# Shaping a minibinder against the sulfurtransferase subunit TusC

The target, TusC from Methylomonas: MKRYLFVLRQPPHQSARVQEVLDQILTTGAFDCPVTLLFLDDGVLQLVGRQTVDNRALKDTAATLGALGIYGVEQLYVERESLAKLGLAMDDLESSLVLQSIPRAAVGELMRGFDIVIAD

The starting binder, 92 residues long: GKKYEKRKYIVRFKDEDGNEEFKATATIVRWEDDDDEKYIISLRAPGTSSRAYSKLFAKLIDFLENGEDFDEEDFEYEDDDIDFDIDLLDNN

Computed backbone of the complex, before any changes:
Amino acid sequence: MKRYLFVLRQPPHQSARVQEVLDQILTTGAFDCPVTLLFLDDGVLQLVGRQTVDNRALKDTAATLGALGIYGVEQLYVERESLAKLGLAMDDLESSLVLQSIPRAAVGELMRGFDIVIAD
Amino acid sequence: GKKYEKRKYIVRFKDEDGNEEFKATATIVRWEDDDDEKYIISLRAPGTSSRAYSKLFAKLIDFLENGEDFDEEDFEYEDDDIDFDIDLLDNN
Repeated sequence: MKRYLFVLRQPPHQSARVQEVLDQILTTGAFDCPVTLLFLDDGVLQLVGRQTVDNRALKDTAATLGALGIYGVEQLYVERESLAKLGLAMDDLESSLVLQSIPRAAVGELMRGFDIVIAD
Repeated sequence: GKKYEKRKYIVRFKDEDGNEEFKATATIVRWEDDDDEKYIISLRAPGTSSRAYSKLFAKLIDFLENGEDFDEEDFEYEDDDIDFDIDLLDNN
């Protein structure tokens, strides 16, 4: 089985692309392939919880991501610098998600640990 | 930088009645990192139903896992036109 890393950079405002990538994640999981997610840039906005932002589009995305833990998503990473650029902290993110913060300097090493990188 | 090979696939989808609904673009970047082959993949089909996307992506997964043939009807080379910053693969 190959190992997949999904790199998510798109904000939830572009819901068509976000939904397309979520379908790809679920499809990969249905093949029992290990899946990991990495949120970068504006993609970290997909993780913003309801109590931080009163926005239905953001809530729907975060709730969908919470369900992905059931379908074989092994790990979710969020880039520390991307959060800082947007004025966000880990506490601002959806609390039902188990997230690991990583620095930008570690992203290259993370990506090299996977066989397939899917970009949005 | 690193050497990489980029291939672009154009795939046409049909609805349940056989009518052509849309086309999708799958960009695949391949390179070697030490002894390992690595891939970066972007799949795009603006204005497309999630069902059609899932069918295409399932075929792509079969290709990546099992080496199934992937139809290459319209192949177009695009130099360095990838959504993903390949410099992220370098240390620092």

At the outset, binder strand 3 pairs with the target's last strand through backbone hydrogen bonds to target D115, V117 and A119. Binder helix 1 lies against the target helix bearing E20, Q24, T27 and F31, while binder helix 2 touches target M111 and A119.

The structures and binding effects that follow may be plausible, but all are computed and none is measured. Each variant is compared with the reference, the best design so far. Residues belong to the binder unless marked as the target's.

## Strand 3 and helix 2

I40 rests on target V117, and F84 on target A119. Is predicted binding enhanced by I40Y with F84V? No, it is essentially unaltered, and the reference stays. Y40 reaches both target residues, while V84 makes no steady contact. The larger residue may make up for the smaller one.

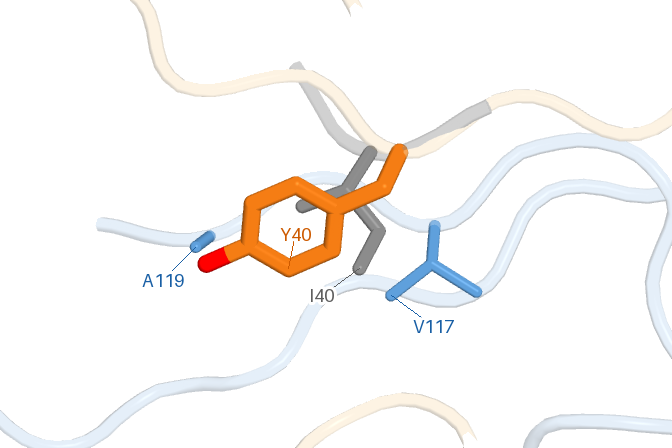
I40Y beside target V117 and A119, with the old side chain gray, the new one orange and target residues blue. Each close-up shows one of several predicted models, with close polar atoms joined by dashes; the discussion ignores those that don't recur across predictions.

K38 hydrogen-bonds to the backbone of target R112 and F114, and L88 lies against target M111. Is K38W with L88R enhancing, neutral or detrimental for affinity? Detrimental, by prediction. The variant cannot be placed on the target with confidence. Tryptophan lacks lysine's flexible, charged hydrogen-bond donor, and arginine brings charge to a nonpolar contact, so either could be responsible.

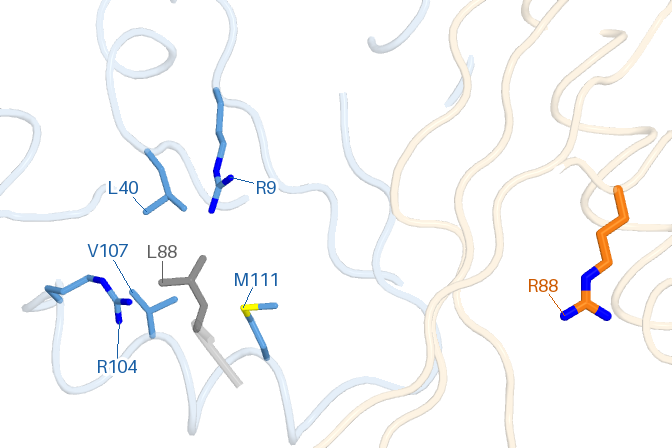
L88R laid onto the earlier design's pose, near target R9, L40, R104, V107 and M111.

L89 touches target M111, while N91 has no steady partner. Would the L89Y, N91M variant bind better or worse than the reference? Far better, the prediction says, and it becomes the reference. Y89 settles against target R104, M91 grazes target R9, and R44 gains a salt bridge to target E20. An aromatic ring is a good partner for arginine's flat, charged end, which may help, though neither substitution is tested alone.

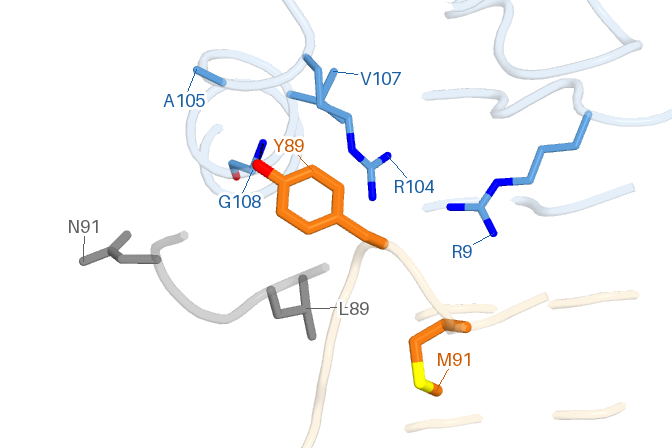
L89Y and N91M near target R9, R104, A105, V107 and G108, with the old binder laid onto the new pose.

## Helix 1 and the paired strand

F57, in helix 1, contacts target Q24, T27 and I118. Is it true that F57M would impair recognition? Not true; predicted recognition improves, and M57 is carried forward. It keeps target Q24 and T27 and trades target I118 for Y4 and T28. Nearby, L43 meets target Q24, and Y53 and S54 hydrogen-bond to target E20 and T27 respectively, although the R44 salt bridge and some earlier Y53 contacts go. Flexible methionine probably lets the helix seat more comfortably than a rigid ring does.

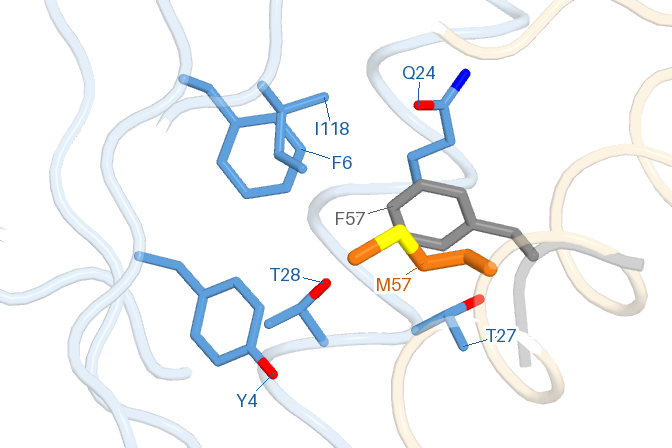
F57M among target Y4, F6, Q24, T27, T28 and I118.

A45, in the loop after strand 3, has no steady contact with the target. How does binding shift, if at all, with A45F? It shifts sharply downward in the prediction. No reliable bound arrangement emerges, so we can only suspect that the loop has trouble accommodating a large ring.

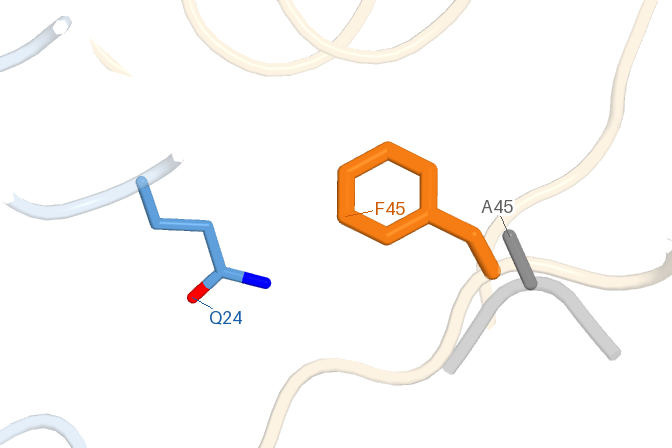
A45F with target Q24.

Y39 pairs its backbone with target D115 and V117 and leans on target I116. E65 touches target M1 and K2, and hydrogen-bonds to the target's Y4 and K2 backbone. Is binding enhanced by Y39E with E65Q? No, it is predicted to be greatly diminished, and the binder's placement becomes uncertain. Putting a charge beside a nonpolar isoleucine could be costly, as could weakening the hydrogen bonds at position 65.

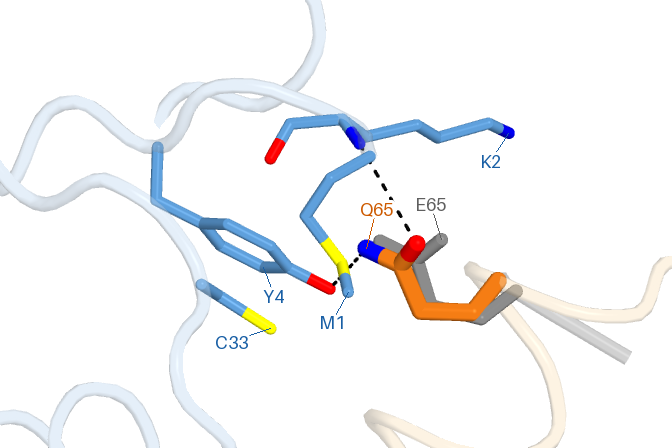
E65Q near target M1, K2, Y4 and C33.

I40 now only brushes target V117, while L64 nestles among target K2, Y4 and I116. Would you class I40Y with L64F as enhancing, neutral or detrimental? Detrimental to computed affinity. Y40 again reaches target V117 and A119, but F64 retains only target I116. Since I40Y was part of a neutral pair earlier, suspicion leans toward a poor fit of the flat ring at 64.

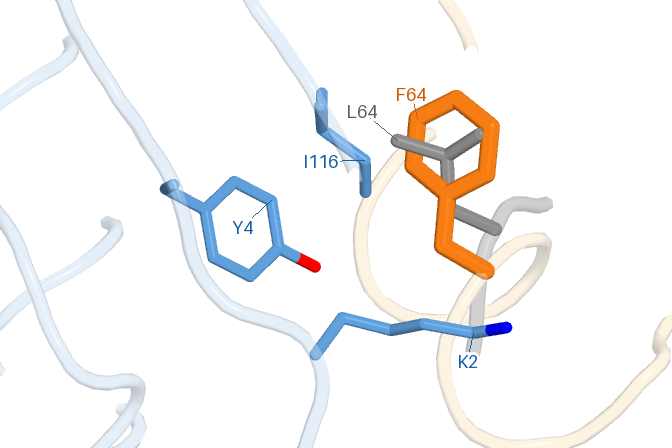
L64F beside target K2, Y4 and I116.

S50, in helix 1, hydrogen-bonds to target D23. Would S50E bind better or worse than the reference? Worse, as modelled. The hydrogen bond gives way to two negative charges close together, and their repulsion is the likely cause. Contacts from strand 3 to target I118 and D120 also disappear.

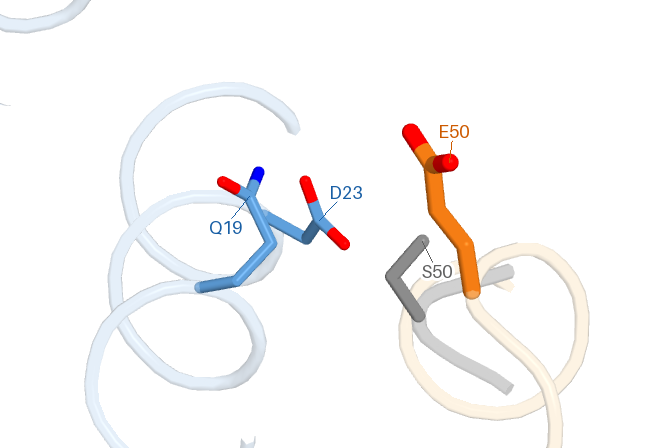
S50E near target Q19 and D23.

Back on strand 3, Y39 lies against target I116 and L43 against target Q24. Would Y39F with L43I impair recognition? Yes, recognition is expected to suffer. Both residues keep their partners, yet hydrogen bonds from R44 to target D120 and from S54 to target T27 are lost. Removing a hydroxyl or moving a side-chain branch may nudge the binder, but the local contacts do not explain the result.

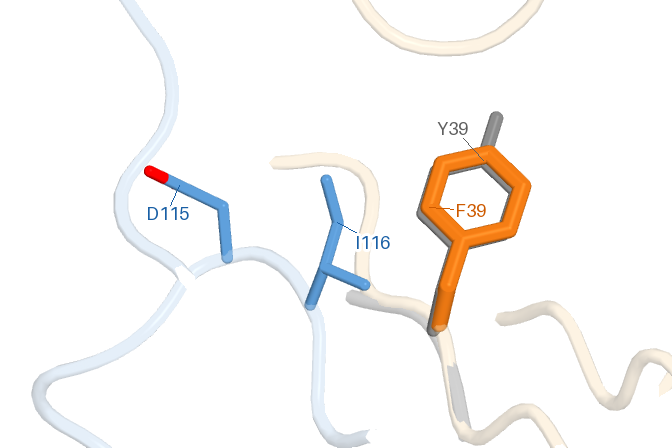
Y39F beside target D115 and I116.

K38 still donates hydrogen bonds to the backbone of target R112 and F114. Can you tell how binding shifts, if at all, with K38Y alone? Predicted binding drops steeply. Y38 lies against target D115 and V117 but makes neither hydrogen bond. Lysine's ammonium group appears well suited to those backbone carbonyls, which also fits the earlier loss with the variant carrying K38W.

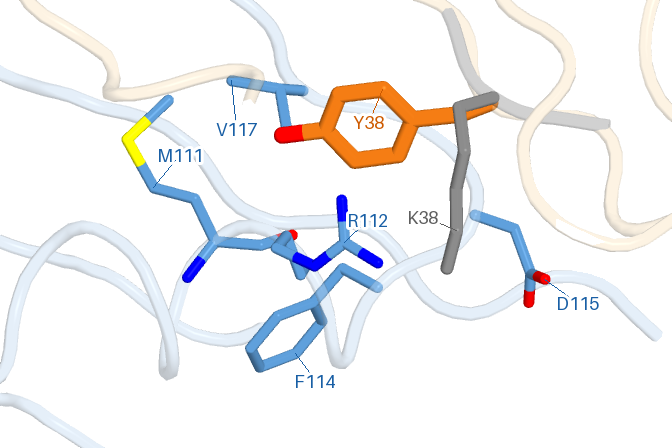
K38Y among target M111, R112, F114, D115 and V117.

I41 pairs with the backbone of target V117 and A119 and touches target I118, while S54 hydrogen-bonds to target T27. Is binding enhanced by I41V with S54R? No, it is diminished in the prediction. V41 keeps the pairing but loses target I118, and R54 only skims target T27. A long arginine may be unable to replace serine's short-range bond, though the smaller valine could also contribute.

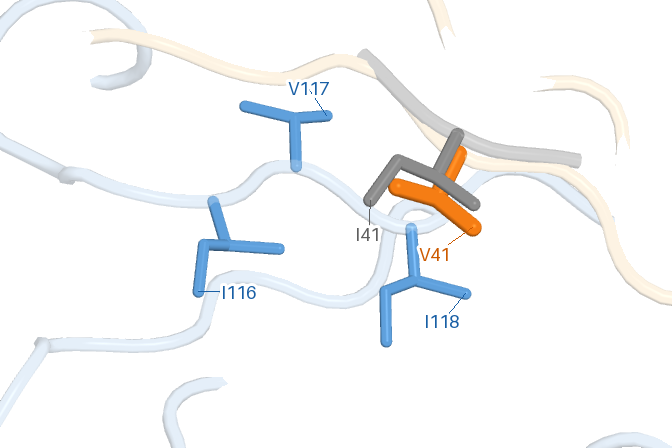
I41V beside target I116, V117 and I118.

## Helix 2 and the rest of the binding face

I61 sits against target T28 and F31, and L88 against target R9 and M111. Is the effect of I61W with L88A enhancing, neutral or detrimental? Strongly detrimental to predicted affinity. W61 contacts target Y4 and C33 instead, A88 loses steady contact, and neighboring S54 and M57 each give up an interaction. Too much bulk on one helix and too little on the other is a reasonable reading.

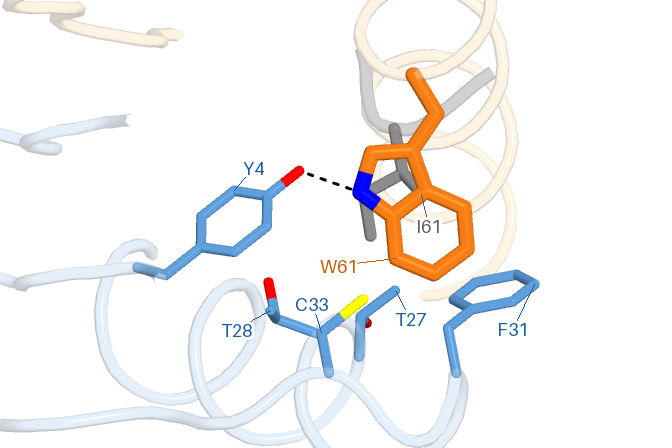
I61W among target Y4, T27, T28, F31 and C33.

I41 still touches target I118 from the paired strand, while D85, in helix 2, has no steady partner. Would I41V with D85L bind better or worse than the reference? Better, by prediction, and both substitutions enter the reference. V41 keeps its contacts this time, and L85 fits against target V7, M111 and A119. D81 also gains salt bridges to target R9 and R17, and F84 meets target R9. Covering a nonpolar patch with leucine seems the likelier source of the gain, although D85L is not tested alone.

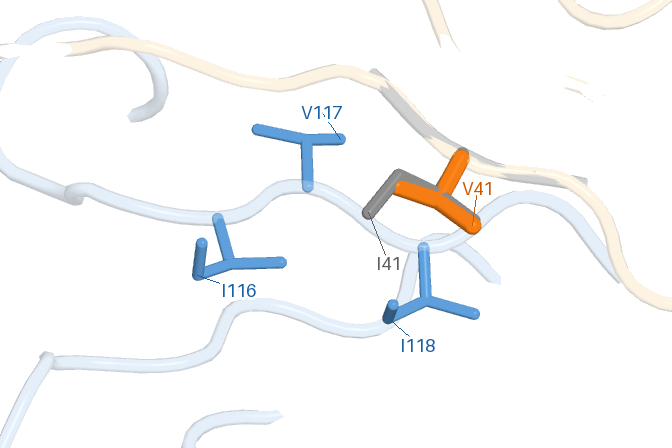
I41V with target I116, V117 and I118.

In this new reference, A45 still makes no steady contact. Is it true that A45F would impair recognition here? True, and severely so in the prediction. F45 finds no steady partner either, while L43, S54 and E65 lose contacts with target Q24, T27 and M1 respectively. The harm may be indirect, passing through the shape of the loop.

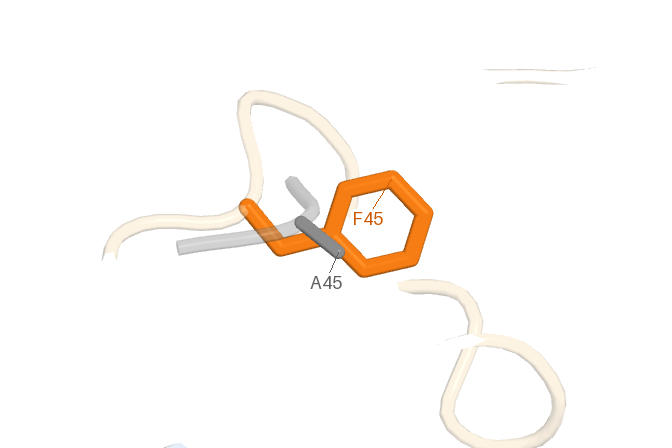
A45F, with no target residue close enough to be drawn.

K55, in helix 1, lacks a steady target contact just as A45 does. How does binding shift, if at all, when A45F comes with K55Q? Computed binding shifts far downward. F45 merely grazes target E20, Q55 stays unengaged, and V41 loses target I118. Given its showing alone on the same reference, A45F is probably enough to account for this.

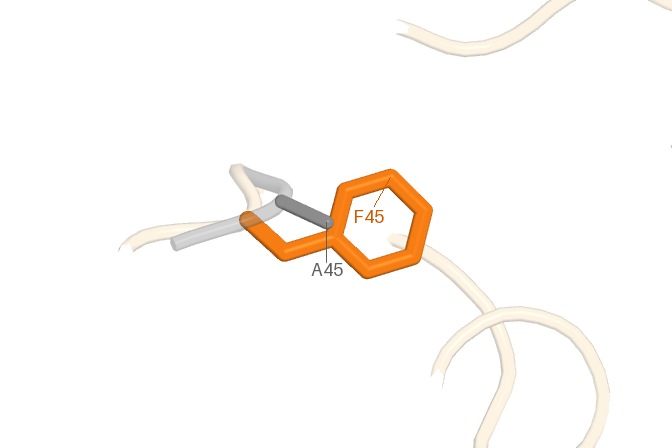
A45F in the binder loop, with no target residue near enough to appear.

L43 touches target Q24, and D81 forms salt bridges with target R9 and R17. Is binding enhanced by L43I with D81N? No, predicted binding is diminished. I43 keeps its partner, and N81 hydrogen-bonds to target R9 and the backbone of target D120, while E65 and N92 lose hydrogen bonds. It is tempting to blame the missing salt bridges, but L43I has now appeared in two unfavorable pairs.

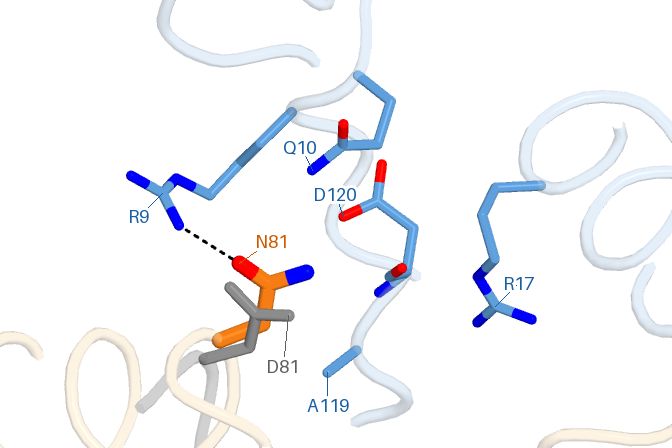
D81N among target R9, Q10, R17, A119 and D120.

D81 has those same salt bridges in the reference, and D90 only just reaches target R112. How would you classify D81N with D90E: enhancing, neutral or detrimental? Neutral for modelled affinity, so the reference stays. N81 hydrogen-bonds to target R9 and D120, and E90 remains at the fringe of target R112. The salt bridges therefore seem replaceable, which points toward L43I in the previous variant without proving it.

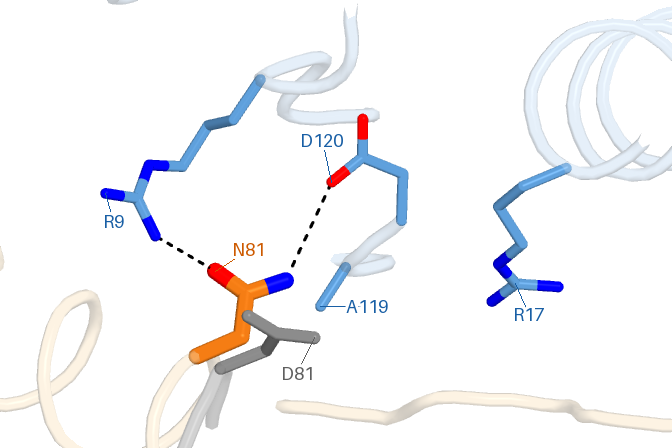
D81N near target R9, R17, A119 and D120.

E37, on strand 3, makes glancing contact with target D115, and A58, in helix 1, sits against target F31. Would E37R with A58S bind better or worse than the reference? Worse, according to the prediction. R37 still hardly engages target D115 despite their opposite charges, and S58 stays on target F31. A hydroxyl may be unwelcome against that nonpolar ring, but the contacts offer no clear explanation.

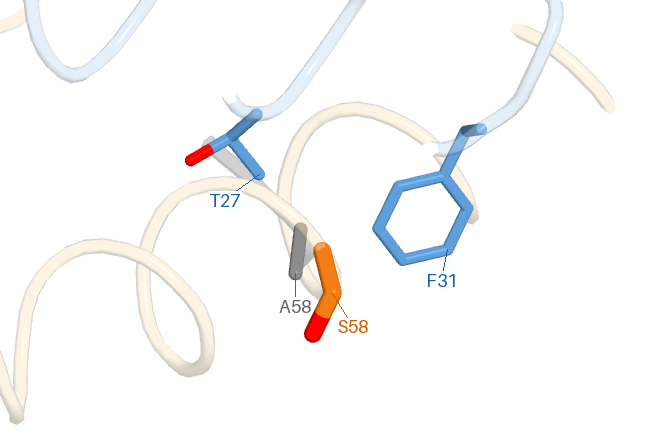
A58S beside target T27 and F31.

Y89 by now lies against target M111 and R112, with its backbone hydrogen-bonded to the latter. Is it true that Y89F would impair recognition? True; predicted recognition is impaired. F89 preserves those contacts, but elsewhere L43 loses target Q24, and Y53 and N92 lose hydrogen bonds to target E20 and R112. The hydroxyl appears to matter, for reasons the contacts at this position do not reveal.

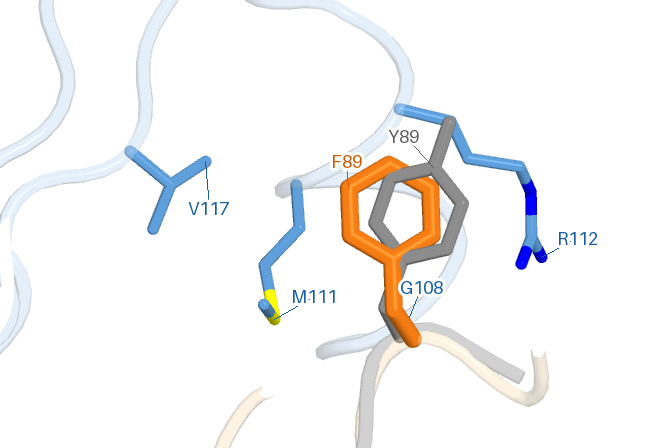
Y89F among target G108, M111, R112 and V117.

## The whole interface

The best design carries I41V, F57M, D85L, L89Y and N91M. It is predicted to bind far better than the starting binder, and its interface is modelled with confidence.

Its sequence: GKKYEKRKYIVRFKDEDGNEEFKATATIVRWEDDDDEKYIVSLRAPGTSSRAYSKLMAKLIDFLENGEDFDEEDFEYEDDDIDFLIDLYDMN

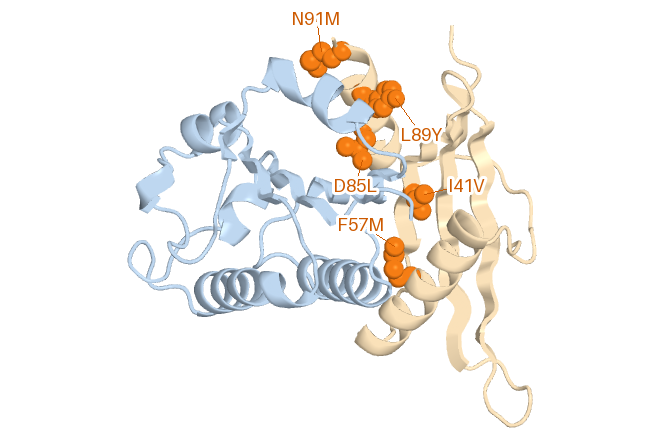
The final complex, with the target pale blue, the binder pale orange and side chains that differ from the start as orange spheres.

So what does TusC want from a binder? The predictions favor a strand paired with target D115, V117 and A119 through positions 39 and 41, with tyrosine at 39 and valine or isoleucine at 41. Beside them, they favor lysine at 38 to bond with the backbone of target R112 and F114.

In helix 1, they favor flexible methionine at 57 and serine over glutamate at 50, facing target D23. Paired substitutions suggest, less firmly, keeping small S54 and A58, aliphatic I61 and L64, and hydrogen-bonding E65. In helix 2, they favor leucines at 85 and 88 over the nonpolar patch around target M111, and tyrosine at 89 accompanied by methionine at 91. Position 81, near target R9, seems to accept either aspartate or asparagine.

The clearest things to avoid are an aromatic ring at 38, phenylalanine at loop position 45, a negative charge at 50 and loss of the hydroxyl at 89. Isoleucine at 43 and extra bulk at 54, 61 or 64 are also suspect, though each is disfavored only in combination with another substitution.